A tryptophan on one of the target's loops sat amid a patch of aromatic and aliphatic side chains, bordered by charged residues. The target was a pyridoxamine 5'-phosphate oxidase N-terminal domain-containing protein, and its partner a helical minibinder of 93 residues. Every structure and every change in binding described here was computed, and none was checked by experiment.

Target sequence: MEVVEDTLDAELEDFLARPLFCHLGTESPDGPRVSPLWFLWEDGALWIIATRSDKTFPERIEADPRTAVSIVDFDPETGRVEHVGLRGRASVEPFDGDRGERLLTQYLGPDESEWDETFRGLDEVAERYVFVRFVPETVVERDQSYAGSL

Starting binder sequence: GGSSSSSEQLEKMLALSPAEFEAKVDRVEAQIQILEAKVKKSGNPDAQKEVEKMKEKFDELQELIDDGDYVEAKKLYLKIVALIQWLYIIFPD

A model of the two together, with the target as the first chain:
């Protein structure tokens, strides 16, 4: 992975552990598409839960694996703006219940007893899901912060 | 790391006044109505089941508010918000 820019104080792993949306850019014959998604950073890859029956980006990735990801953490009250931009390639992988649980933990918290029952039953319908595995080739880690009302 | 973000969400919710919280609940109700219309148009029966369950949880949320149980209402609110985001992620645009 090539680091094109790094002005971010946070370590990349710590930034990617925040419960933010990633914006996944994919190629298609009709032009580029962007999807806002939950993700997990693990094993040098960004993992995204998807369904083939309801989402079209898995098929787009199988046809053209070139992808990009943009993640922004913006707080207008303080003027904090942090940006991670990734370019690389993605693939469609089998769903893995343990990894799925770790992804959900990022958004729902570590106490599974507090999760809605919908999230605790994913293994019972695991055949419905796939992972998209995105492997970055380049990264931009940028602090664009400004002082509040300035 | 990200686990502290969930604790911070609850702390922020618990700090809201009843009026501030109920304004957020009104926005969630509007989102559920939008999702219901979208899901009916899609004809997806799994999505329809999830919206039905979400509407039942919203009725519970309203009962908790009516009873003045704002701690439990705020916890249920966060569960409903997570389901709304999940439905947008998993089901068709």

That tryptophan was Trp38. The binder's fourth helix lay against it, with binder Trp86 also reaching target Ile49, Leu104, Phe119, Leu122 and Tyr129. The binder's third helix faced target Asp116, Glu117 and Thr118. All edits were made in the binder, and each design was compared with the parent sequence, meaning the best one found up to that point.

The first design paired L83Y with I89Q, and its computed binding was weaker. Binder Leu83 had packed against target Asp116, Thr118 and Phe119, whereas tyrosine kept only Thr118, adding a hydrogen bond to it. Binder Ile89 had rested on target Phe21, Leu37 and Trp38; glutamine gave up Phe21 and bonded to the backbone of Trp38 and Ile49. The new polar bonds apparently did not repay the lost nonpolar packing, and both edits were dropped.

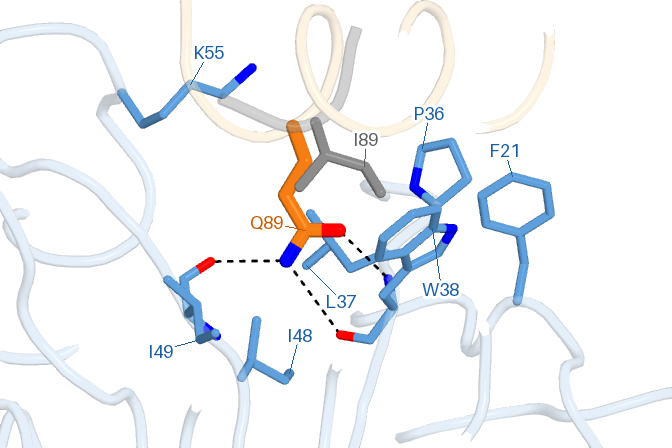
I89Q near target Phe21, Leu37, Trp38 and Ile49, with the old side chain gray, the new one orange and target residues blue. The close-ups each come from a single predicted structure, whose polar contacts are dashed; the discussion ignores those that don't recur across predictions.

Against the target, the K79L and F91Q design was predicted to perform worse than the parent sequence. In the fourth helix, leucine at 79 lay against target Asp116 where lysine had met Glu114. Glutamine at 91 kept the backbone bond to target Lys55 but lost the ring's packing on Asp54. Binder Lys57 also lost its salt bridge to target Glu117. Removing a positive charge beside an acidic stretch may have hurt, as may removing the ring.

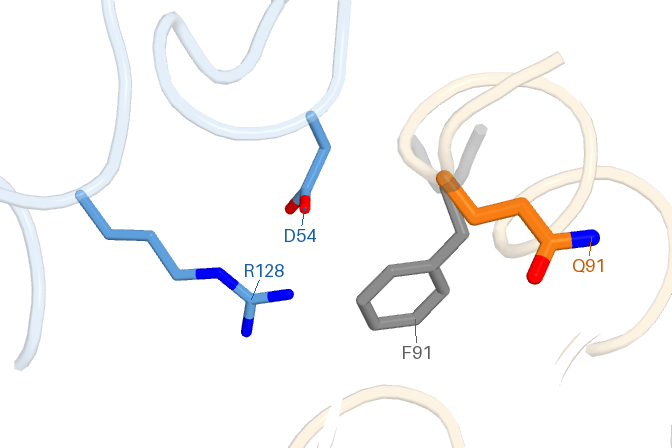
F91Q with target Asp54 and Arg128.

Engineered into the parent sequence, S3G and S6P tightened predicted binding. Binder Ser3 had no lasting contact, while glycine brushed the target's Arg18 to Leu20 loop and Asp73. In the first helix, Ser6 had bonded to the backbone of target Gly109; proline instead packed against Leu108 and Gly109. Its rigid, nonpolar ring plausibly suited that surface, though the two edits were not separated. Both were carried forward.

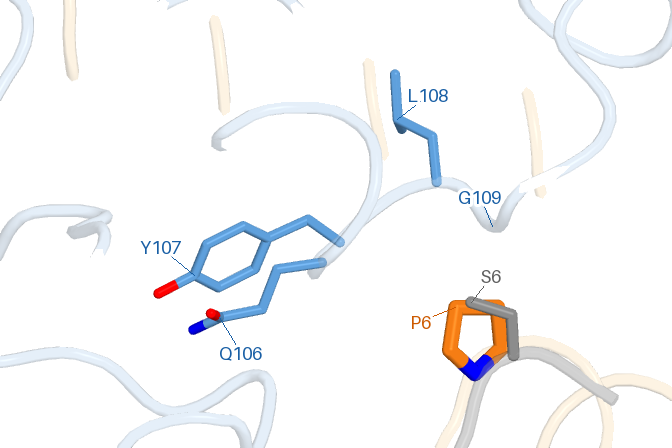
S6P beside target Tyr107, Leu108 and Gly109.

For G2N with Q85D, computed binding was essentially unaltered. Asparagine, like glycine, only grazed the region of target Leu20 and Asp73. Aspartate at binder position 85 packed against target Phe21 and Trp38 as glutamine had, suggesting that a shorter side chain could serve there. The parent sequence stood.

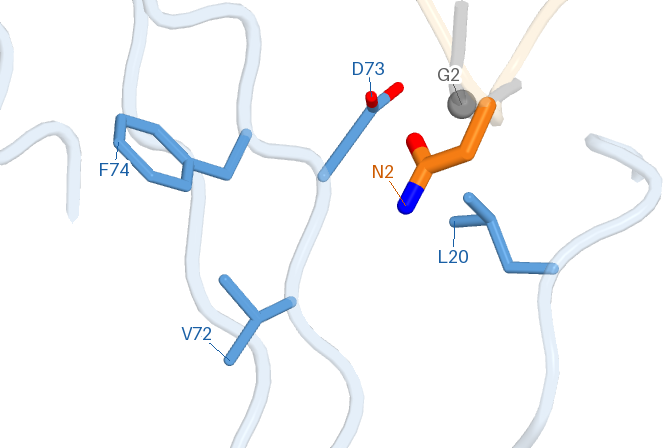
G2N near target Leu20, Asp73 and Phe74.

The S5T and L87Y design was predicted to outperform the parent sequence, and replaced it. Binder position 5 only skimmed target Pro19 before and after, and position 87 had no stable target contact as either residue. Elsewhere, binder Gln85 gained a hydrogen bond to target Trp38, while binder Ile89 lost its hold on Phe21 and Lys55. The contacts offered no clear explanation for the gain.

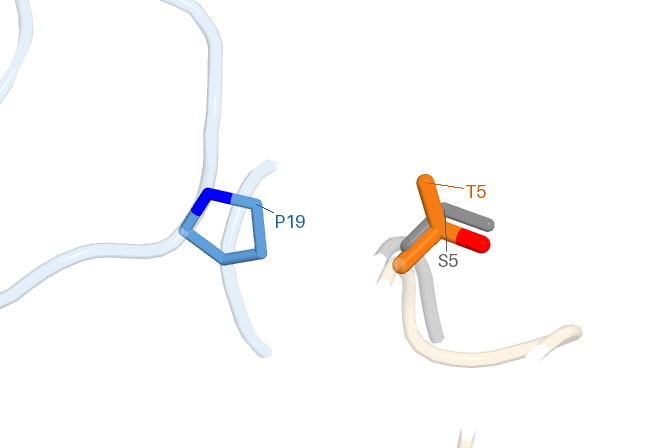
S5T beside target Pro19.

Introduced together, S4F, K53M, I90Y and P92R greatly loosened predicted binding. Binder Phe4 merely grazed target Pro19, as serine had. Methionine at 53 lost lysine's hydrogen bond to target Thr118. Tyrosine at 90 reached target Tyr129 and Arg128 but gave up isoleucine's backbone bond to Thr51, and arginine at 92 traded proline's packing on Asp54 for a backbone bond to Lys55. Binder Trp86 also lost target Tyr129, so the bulky tyrosine may have disturbed the central packing.

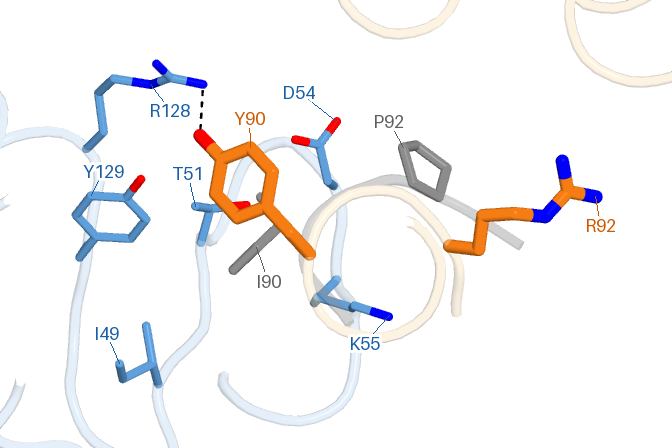
I90Y and P92R among target Thr51, Asp54, Lys55, Arg128 and Tyr129.

Weaker binding was computed for N44L, E50V, K57M and D93N in combination. Leucine could not make binder Asn44's hydrogen bond to target Asp54, and valine lost Glu50's light touch on target Thr118. Methionine still lay against target Asp116 but lacked Lys57's salt bridges to Asp116 and Glu117. At the binder's C terminus, asparagine lost the salt bridge to target Lys55. Stripping so many polar partners from a charged rim was the likely cost.

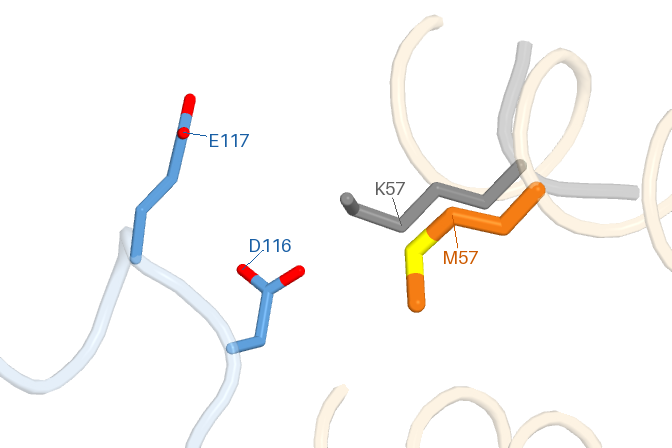
K57M facing target Asp116 and Glu117.

With G2N and K79T, the design performed on a par with the parent sequence in the prediction, and was not kept. Binder Asn2 made a backbone hydrogen bond to target Arg80. Threonine at 79 brushed target Asp116 where lysine had brushed Glu114. That lysine thus seemed dispensable here, casting some suspicion on F91Q in the earlier pairing with K79L.

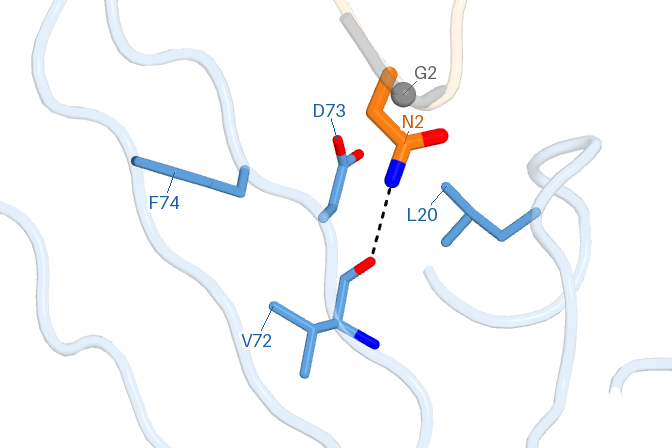
G2N with target Leu20, Val72, Asp73 and Phe74.

Placed in the parent sequence, G2L and E50R sharply loosened predicted binding. Leucine at 2 grazed much the same target residues as glycine. In the third helix, however, Glu50 had lightly touched target Thr118, and its replacement brought a positive charge close to target Arg128. Repulsion between the arginines was the most plausible cause, although E50R was never tested alone.

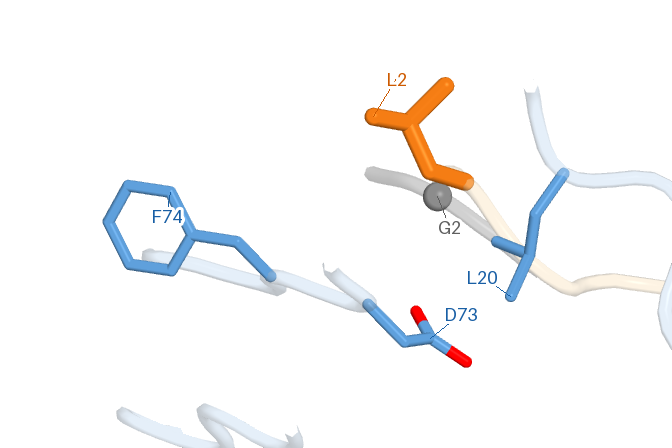
G2L near target Leu20, Asp73 and Phe74.

Computed binding was far weaker for N44S, L83M, I90N and F91V together. Serine lost binder Asn44's bond to target Asp54, and methionine at 83 kept target Asp116 but left Thr118 and Phe119. Asparagine at 90 lost the backbone bond to target Thr51 and only skimmed its surroundings, while valine at 91 lost the packing on Asp54. The fourth helix probably fitted less snugly without its original hydrophobic side chains.

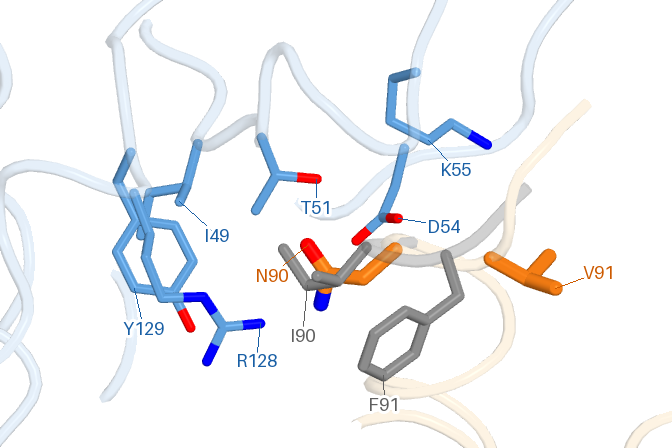
I90N and F91V near target Thr51, Asp54, Lys55 and Tyr129.

The D46S and P92M design was predicted to match the parent sequence, which stayed in place. Binder Asp46 had packed against target Arg128, which serine scarcely reached. Methionine at 92 exchanged packing on target Asp54 for a backbone bond to Lys55. Binder Asp93 gained bonds to target Thr56, while binder Gln85 and Ile90 lost contacts, so gains and losses may have cancelled.

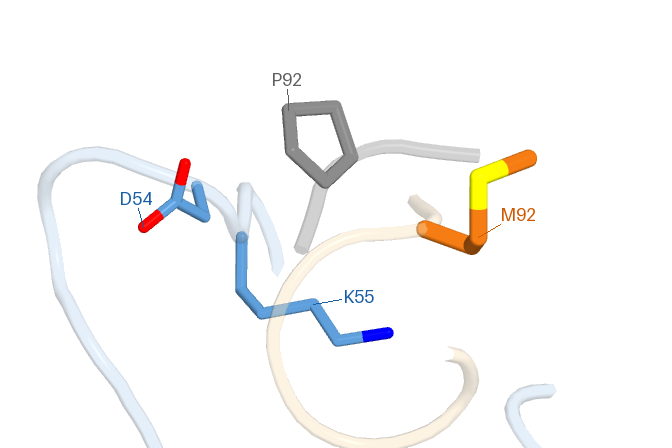
P92M beside target Asp54 and Lys55.

Built into the parent sequence, K57Q, L83F, Y88Q and P92K severely weakened predicted binding. The original residues had supplied salt bridges to target Asp116 and Glu117, packing on Phe119, a backbone bond to Lys55 and packing on Asp54, respectively. The new complex could not be modelled reliably, so its contacts were unknown and no single edit could be blamed.

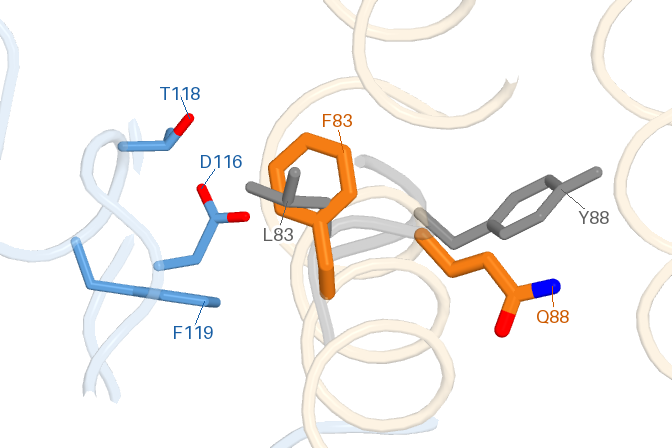
L83F and Y88Q, with target Asp116, Thr118 and Phe119.

Tighter binding was computed for G2N, K79T, Q85D and P92V, and all four were carried forward. Binder Asn2 now packed against target Leu20, while Thr79 stayed peripheral. Asp85 kept its packing on target Phe21 and Trp38, without glutamine's hydrogen bond. Val92 traded packing on target Asp54 for a backbone bond to Lys55. Elsewhere, binder Glu50 bonded to target Thr118, binder Lys53 paired with Glu117 and binder Trp86 gained Leu104, although binder Phe91 and Asp93 lost bonds to Lys55. The first three edits had appeared in neutral pairs, so the gain could have come from P92V or from the combination.

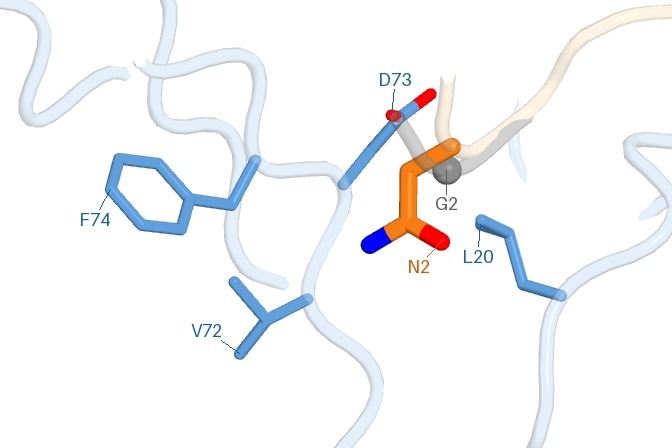
G2N against target Leu20, with Val72, Asp73 and Phe74 nearby.

The V28L and K38L design performed about as well as the parent sequence in the prediction, and was set aside. Both positions lay in the binder's second helix and had no persistent target contact before or after. The bonds from binder Glu50 to target Thr118 and binder Lys53 to target Glu117 vanished without evident cost.

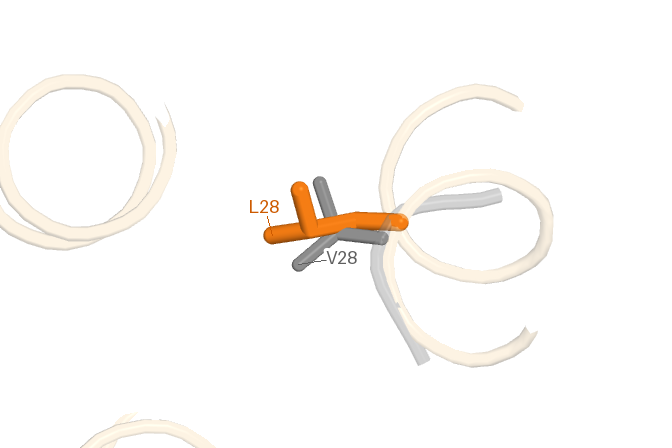
V28L, with no target residue near enough to draw.

Added to the parent sequence, D46E and A47Q preserved predicted binding, and were not adopted. Glutamate kept binder Asp46's salt bridge to target Arg128, so either acid could reach it. Glutamine at 47 brushed target Asp54, where alanine had made no regular contact. Binder Asn44 lost its bond to Asp54, which argued against that bond being essential.

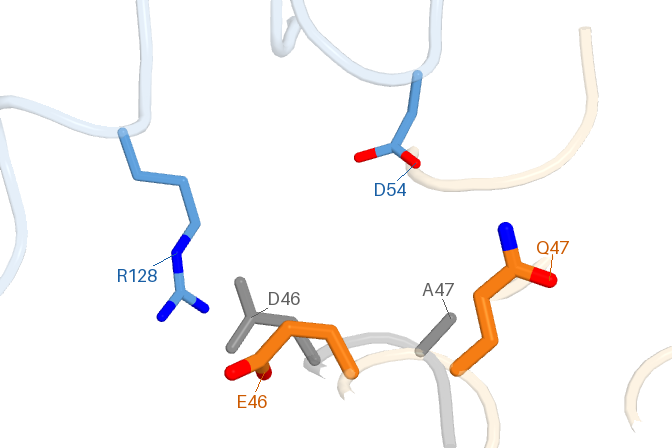
D46E and A47Q near target Asp54 and Arg128.

For V39A with Y88G, computed binding again changed little, leaving the parent sequence in place. Binder position 39 stayed clear of the target. Binder Tyr88 had bonded to target Lys55 through its backbone, and glycine did the same, which probably explained why the ring could be spared.

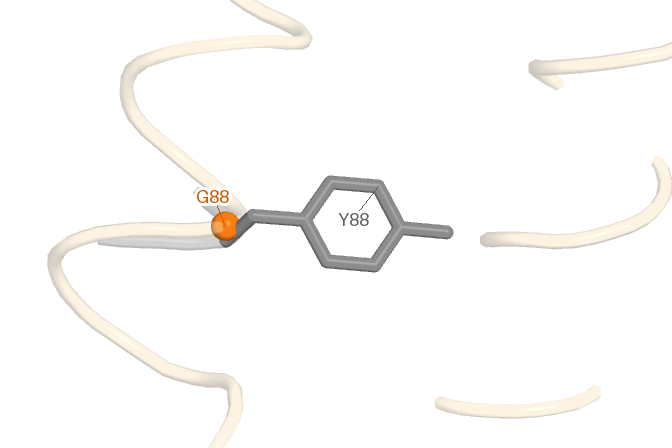
Y88G, with no target residue within drawing range.

Against the target, the design bearing N2V, G3R, K57M and D85E was predicted to fall below the parent sequence. Binder Val2 packed on target Arg18 in place of Leu20. Arg3 turned glycine's faint contacts into packing on target Pro19 and Leu20 and a backbone bond to Asp73, and Glu85 packed as aspartate had. Methionine at 57, however, lost the salt bridge to target Asp116, and binder Asp93 lost one to target Arg33. Those lost charge pairs may have outweighed the richer N-terminal contacts.

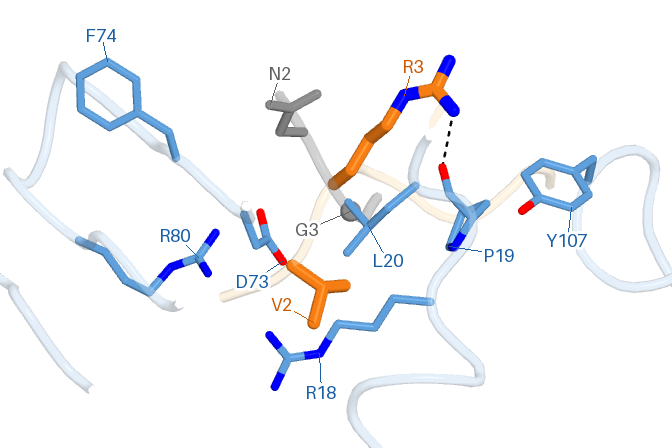
G3R and N2V near target Arg18, Pro19, Leu20 and Asp73.

The best design overall therefore carried G2N, S3G, S5T, S6P, K79T, Q85D, L87Y and P92V. Its interface was modelled with confidence, and its predicted binding was far better than that of the start.

Final binder sequence: GNGSTPSEQLEKMLALSPAEFEAKVDRVEAQIQILEAKVKKSGNPDAQKEVEKMKEKFDELQELIDDGDYVEAKKLYLTIVALIDWYYIIFVD

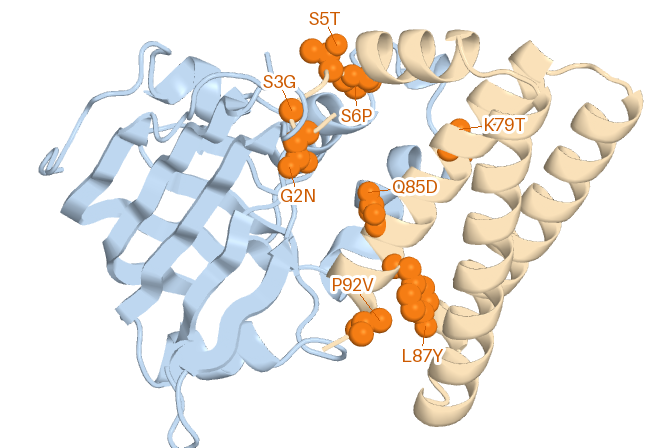
The whole final complex, with the target pale blue, the binder pale orange and the side chains that differ from the start as orange spheres.

The predictions favored a hydrophobic fourth helix in the binder: Trp86, never edited, among the nonpolar residues around target Trp38, with Leu83 on target Phe119, Ile89 on Phe21 and Leu37, and Ile90 by Thr51 and Tyr129. Every design that replaced binder Leu83, Ile89, Ile90 or Phe91 fared worse, whether with polar residues or other hydrophobic ones, though always alongside other edits.

Around that core, the predictions favored complementary charge, with binder Lys53 and Lys57 facing target Asp116 and Glu117, and binder Asp93 near target Arg33 and Lys55. An acid at binder position 46 suited target Arg128, though serine was tolerated. The best design also had proline at binder position 6 against target Leu108 and valine at 92 beside target Lys55, while binder positions 2, 79, 85 and 88 allowed some variety. The changes to avoid, on these predictions, were reshaping the hydrophobic core, removing the charge of binder Lys57 and placing a positive charge at binder position 50, near target Arg128.